# Editing a minibinder against a DUF4258 domain-containing protein

The target, a DUF4258 domain-containing protein from Candidatus Woykebacteria: MLNYILREIIFRNHVSDKIDIFKELGWDISFNQIKNTVNNPDLTGKTKQNQPTAITFLNQKHILRVVYEIRNDIIEVITIHISRKGRYGT

The starting design, an 87-residue minibinder: EAFVARIRAYFTDDELVAYQRSIPASELPDEDNGGDDLSPAAEAALKARNRAFLEEKMGEEGTEELFAEYMREQRKHMALLYYLVSQ

Folding the sequences together gives this model.
């Protein structure tokens, strides 16, 4: 709610590898979907390394979880993954 | 891709879940970093474990082509094997 959004979002190189991995597992996740998750998450959290996370619900059973960091008003997406609900407080 | 299809041809979901549960925590990828912080020793151990798992069911001949492909894109294939049962 307080995160205002029009920060530039960039991606670490392996995010495209993760998109390809999940595509082979049957998920069609786009960079735009990841940006939308960061800008308007259903849930937020932190990793064990205190990196912020953003979660959106993909369906009744699954979430998209985005791990990112903020530096100099730029958001860098570190990684993504798709998991079942319940894994990350969902 | 051919990797996922080959794995599903030889292993049931129950077998893959049981295998995934057998992997020591020290060899599991860190989902929050995509596995980038796995030590070289842990990566080598997981690679050997994955190879033994595949060879047990597929035999040496069944794994040679798959293992050669695995070596060329090992991090991708380690991730595919890991996430296959999480869906």

The target's site includes a helical face carrying hydrophobic I21, F22 and L25 alongside charged D17, K18, D20 and E24. Strands contribute T47, Q51, R65 and H81, and loops add R12, Q49, R87 and Y88.

The starting binder lays L80, Y83 and L84 of its fifth helix against the helical face, while an acidic loop bearing E31, D32 and D36 makes polar contacts. Each variant is compared with the best design so far, called the template. All structures and changes in binding here are predicted, not measured.

## D32A/N33D/D36F/L84A

With these replacements, the binder is predicted to bind worse. In the template, D32 forms a salt bridge with target R65, D36 hydrogen-bonds to H14, and L84 rests on L25, while N33 only grazes the site. The new side chains give up both original carboxylates and shrink the leucine. The variant cannot be placed reliably, and no single replacement can be blamed.

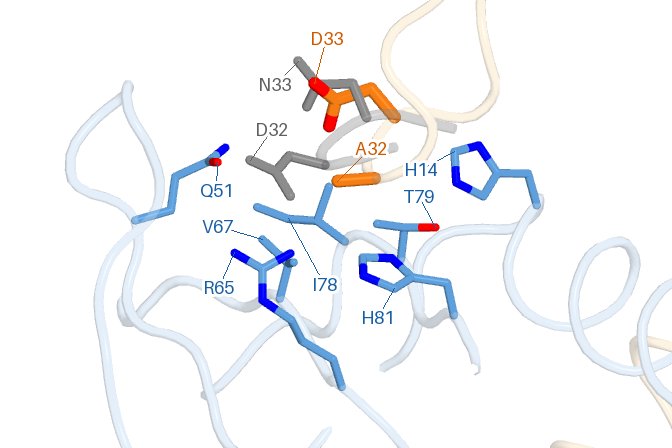
D32A and N33D on the template's pose, near target H14, Q51 and R65, with old side chains gray, new ones orange and target residues blue. The close-ups each come from a single predicted structure, whose polar contacts are dashed; only those that persist from model to model count as bonds in the text.

## L84Q

If the binder undergoes L84Q alone, its complex is predicted to form less readily. A polar amide replaces the fifth-helix leucine lying against target L25. The resulting pose is uncertain, but losing a hydrophobic contact is a reasonable explanation.

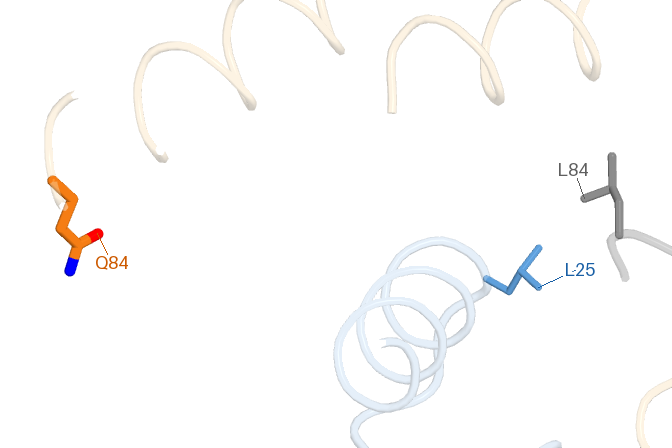
L84Q on the template's pose, beside target L25.

## N33Q

With N33Q applied, predicted binding is roughly maintained. The longer loop side chain hydrogen-bonds to target Q49 and Q51, where asparagine only brushes the surface. Meanwhile, binder Y83 loses contact with target H81, which may offset the gain. The template keeps N33.

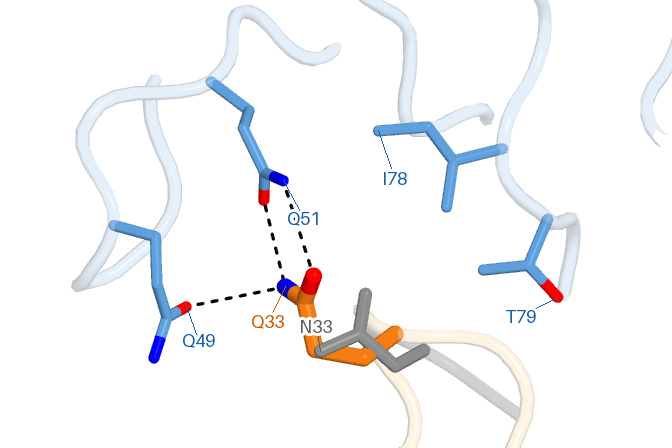
N33Q with target Q49, Q51, I78 and T79.

## E1D/D32G/D36N/L84M

This variant is modelled as a compromised binder, with no dependable pose. Glycine cannot pair with target R65, asparagine removes the charge beside H14, and methionine alters the side chain facing L25. Binder E1 is only marginally in contact with E24. Positions 32, 36 and 84 again change together, so their effects remain entangled.

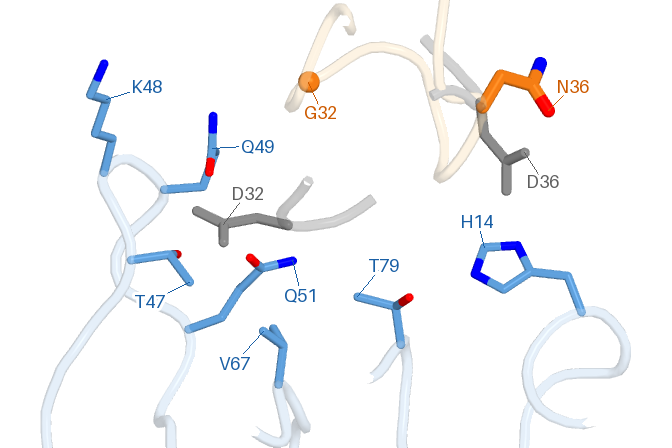
D32G and D36N on the template's pose, near target H14, T47 and V67.

## A48R/E55R/L80Y/S86R

The binder with these replacements is expected to bind less avidly than the template. A48 and E55, in helix 3, have no lasting target contact, and S86 just reaches target R84. L80 nestles against target I21, E24 and L25. Tyrosine might crowd that patch, and three added arginines might suit the site's basic residues poorly, but the pose is too uncertain to say.

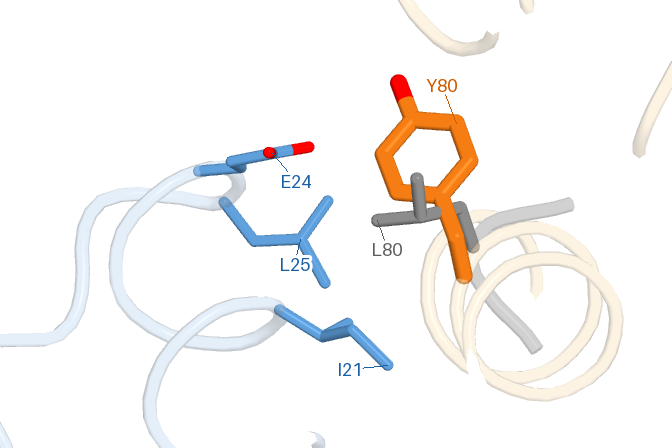
L80Y with target I21, E24 and L25.

## A2G

With A2G in place, the binder is predicted to bind far better. A2 has no steady contact and G2 merely skims target E24, but the pose shifts. Binder F3 and V4 now lie against target I21, and the F3 backbone hydrogen-bonds to E24. Three binder–target contacts disappear: D36–H14, K76–E24 and L80–I21.

Glycine's small size and flexibility may let the start of helix 1 settle onto the target, so the benefit seems to come through its neighbours. This variant becomes the template.

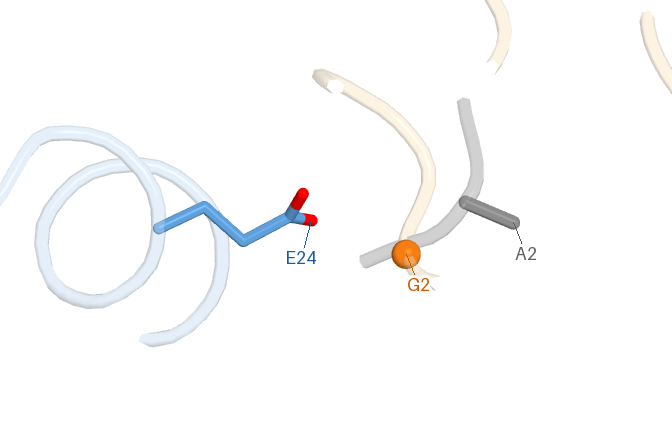
A2G near target E24, with the previous binder laid onto the new pose.

## Q20V/E31P/V85L/S86D

If the binder undergoes these replacements, its complex is predicted to form more readily. At the end of helix 5, S86 hydrogen-bonds to the backbone of target I82. D86 instead hydrogen-bonds to Y88 and, through its backbone, to R87, while keeping the backbone link to R84. An acid plausibly suits this arginine-rich stretch. Binder R72 also gains a salt bridge with target D17.

In the loop, P31 surrenders the bonds from E31 to target H81, R87 and Y88. Position 20 stays off the interface and position 85 stays peripheral. The credit cannot be divided, and all four replacements enter the template.

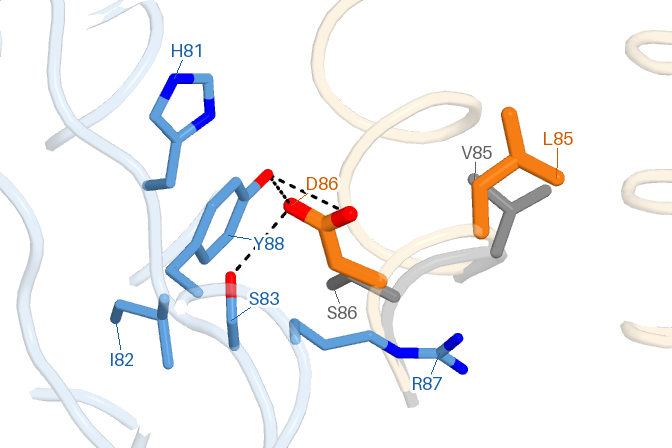
S86D and V85L with target H81, I82, S83, R87 and Y88.

## P31E/G34P/K76E/D86E

With these applied, predicted binding is greatly reduced. Yet E31 recovers its former bonds, P34 leans on target T79, and E86 hydrogen-bonds to H81 and Y88. A likely cost lies at binder K76, which spans target D17, D20 and I21 and pairs with D20. Glutamate keeps only the I21 contact and brings negative charge to an acidic patch. This replacement is not isolated, but added contacts clearly need not improve a prediction.

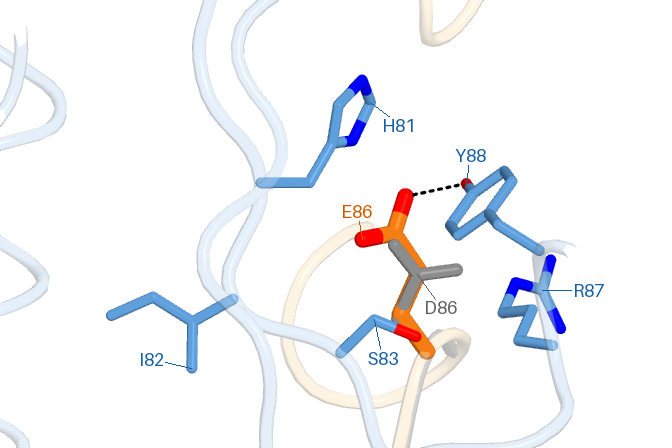
D86E with target H81, S83, R87 and Y88.

## N33H/A79Q/L85E/D86I

This variant is computed to be a severely compromised binder. I86 touches target R87 but lacks the hydrogen bonds of D86. H33 trades a bond to Q51 for contacts with R12 and Q49. Q79 adds bonds to the target backbone at H14 and K18, where alanine simply sits against K18, and position 85 remains peripheral. The binder–target R72–D17 and Q87–H62 links also vanish. Loss of polar anchoring along helix 5 may contribute.

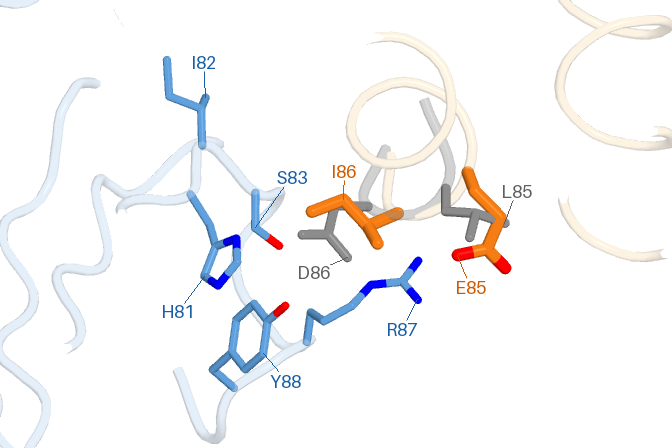
D86I and L85E with target H81, S83, R87 and Y88.

## R75F/A79I/L85A/D86E

The binder with these replacements is expected to bind far less avidly than the template. It adopts a different pose, in which F75, I79 and E86 have no stable target contacts. Their predecessors rest on target H14, K18 and the S83–Y88 stretch, respectively. A backbone hydrogen bond from A85 to H62 evidently does not compensate. Bulkier hydrophobic groups may fit poorly at 75 and 79, though neither is tested alone.

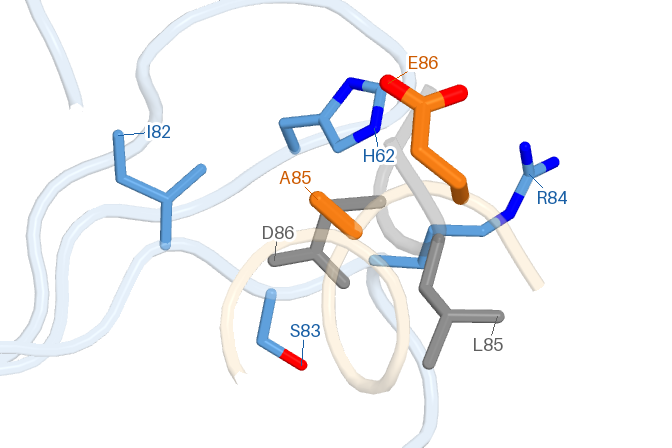
D86E and L85A near target H62, I82, S83 and R84, with the template laid onto the new pose.

## H77E

With H77E in place, the binder is expected to bind worse. Neither residue holds a target contact, yet the salt bridge from binder R72 to target D17 disappears. The effect seems indirect, perhaps through the charge or positioning of helix 5.

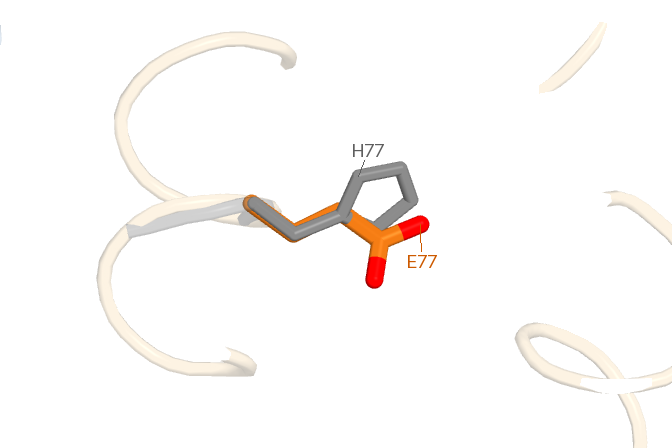
H77E, with no target residue close enough to draw.

## L80I

If the binder undergoes L80I, its complex is predicted to form less readily. Leucine contacts target L25, whereas isoleucine contacts I21, and the R72–D17 bridge is lost. Both are hydrophobic, so shape probably matters: isoleucine branches nearer the backbone and is less favourable in helices.

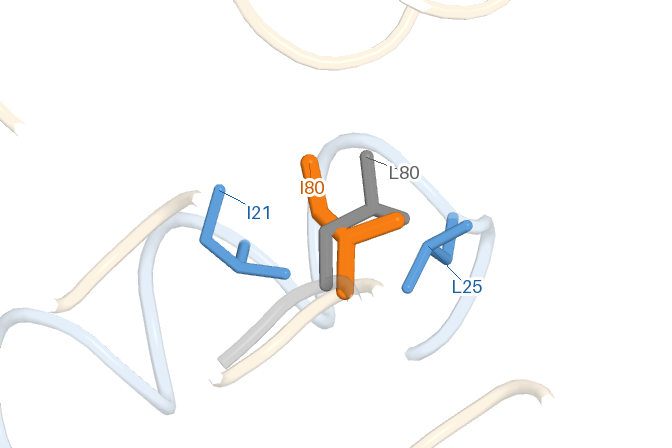
L80I with target I21 and L25.

## D30K

With D30K applied, binding is predicted to be reduced. The loop aspartate hydrogen-bonds to target Q49, which lysine only brushes. Binder G34 and Q87 gain backbone bonds to target H14 and R87, but R72–D17 breaks again. A short hydrogen-bond acceptor appears to fit better here.

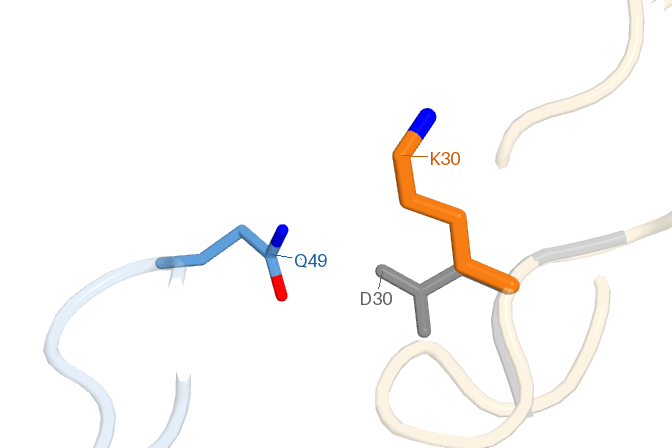
D30K with target Q49.

## A5D

Variant A5D is modelled as a compromised binder. Both helix 1 residues make only glancing contact with target E24, so the contacts do not explain the result. Repulsion between the two acids is one possibility.

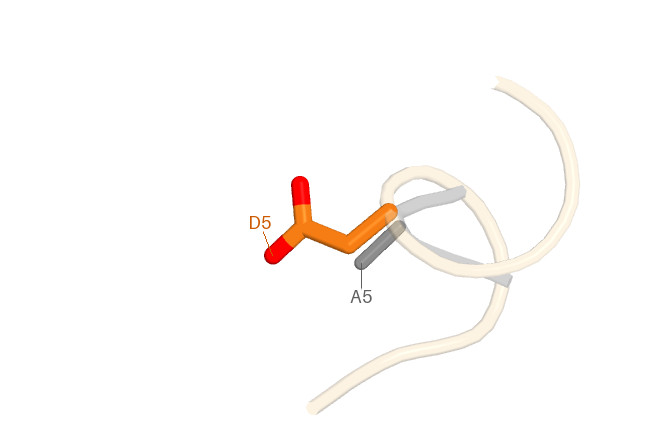
A5D, with no target residue close enough to draw.

## V4L

The binder with V4L is expected to bind less avidly than the template. Valine fits against target I21, E24 and L25. Leucine keeps the latter two contacts and the backbone bond to E24 but loses I21, and R72–D17 also goes. Valine's compact branching seems to match this patch better.

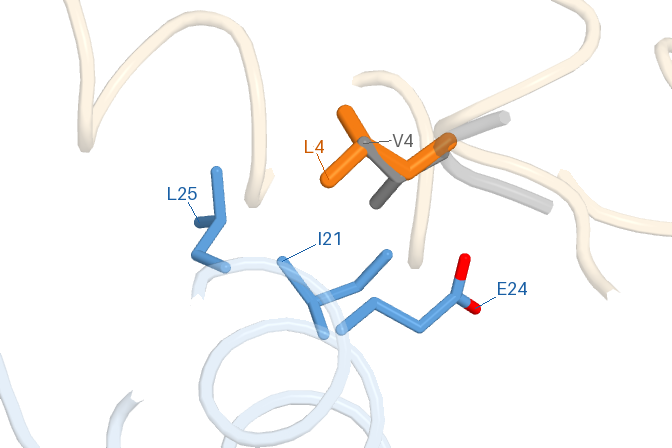
V4L with target I21, E24 and L25.

## D36K

With D36K in place, the binder is predicted to bind worse. In the current pose, loop residue D36 forms a salt bridge with target R12. Lysine puts a positive charge beside that arginine, presumably turning attraction into repulsion. Binder D86 also stops resting against target Y88.

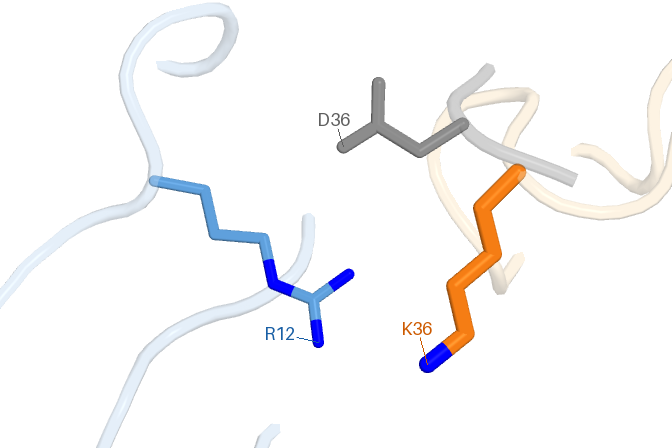
D36K with target R12.

## V4H/P31R/R72H/K76R

If the binder undergoes these replacements, its complex is predicted to form less readily. H4 adds a hydrogen bond to the target E24 backbone but, like leucine, misses I21. H72 replaces salt bridges to D17 and D20 with a hydrogen bond and close contact to D17. There are gains too: R76 pairs with E24 as well as D20, R31 bonds to H81 through its backbone, and binder R75 pairs with D17. The losses at 4 and 72 may outweigh them.

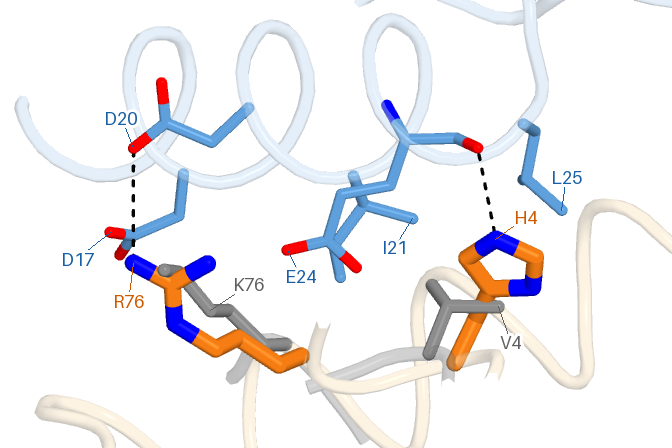
V4H and K76R with target D17, D20, I21, E24 and L25.

## The final design

The best design overall carries A2G/Q20V/E31P/V85L/S86D. It is predicted to bind far better than the starting design, with a confidently modelled interface.

Its sequence: EGFVARIRAYFTDDELVAYVRSIPASELPDPDNGGDDLSPAAEAALKARNRAFLEEKMGEEGTEELFAEYMREQRKHMALLYYLLDQ

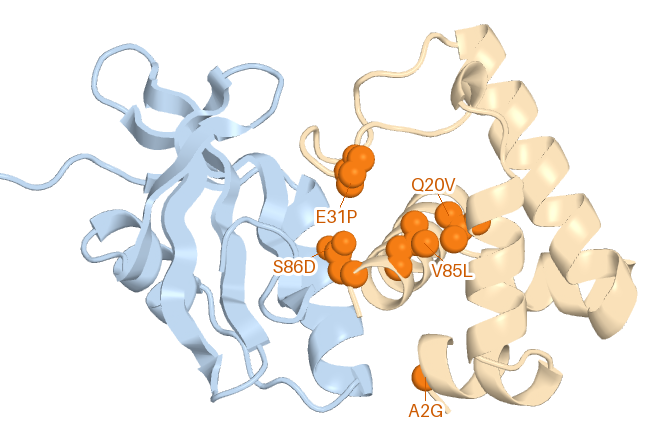
The final complex, with the target pale blue, the binder pale orange and side chains that differ from the start as orange spheres.

## What this target wants

The predictions favour well-fitted hydrophobic cover for target I21, F22 and L25, supplied by binder F3, V4, L80 and Y83. Glycine at 2 appears to let helix 1 take part. Valine at 4 and leucine at 80 are preferred even to close relatives, and leucine at 84 beats glutamine in the starting pose.

Around that patch, they favour complementary charge. Binder R72 and K76 meet target D17 and D20, while D32 and D36 meet R65 and R12. Binder D30 and N33 hydrogen-bond to target Q49 and Q51, and D86 and Q87 secure the binder's end near Y88 and H62. Support for 32, 72, 76 and 86 comes from contacts and combined replacements, so it is less direct.

The predictions argue against lysine at 30 or 36, aspartate at 5 and glutamate at 77. More tentatively, they discourage an acid at 76, bulk at 79 and replacing D86.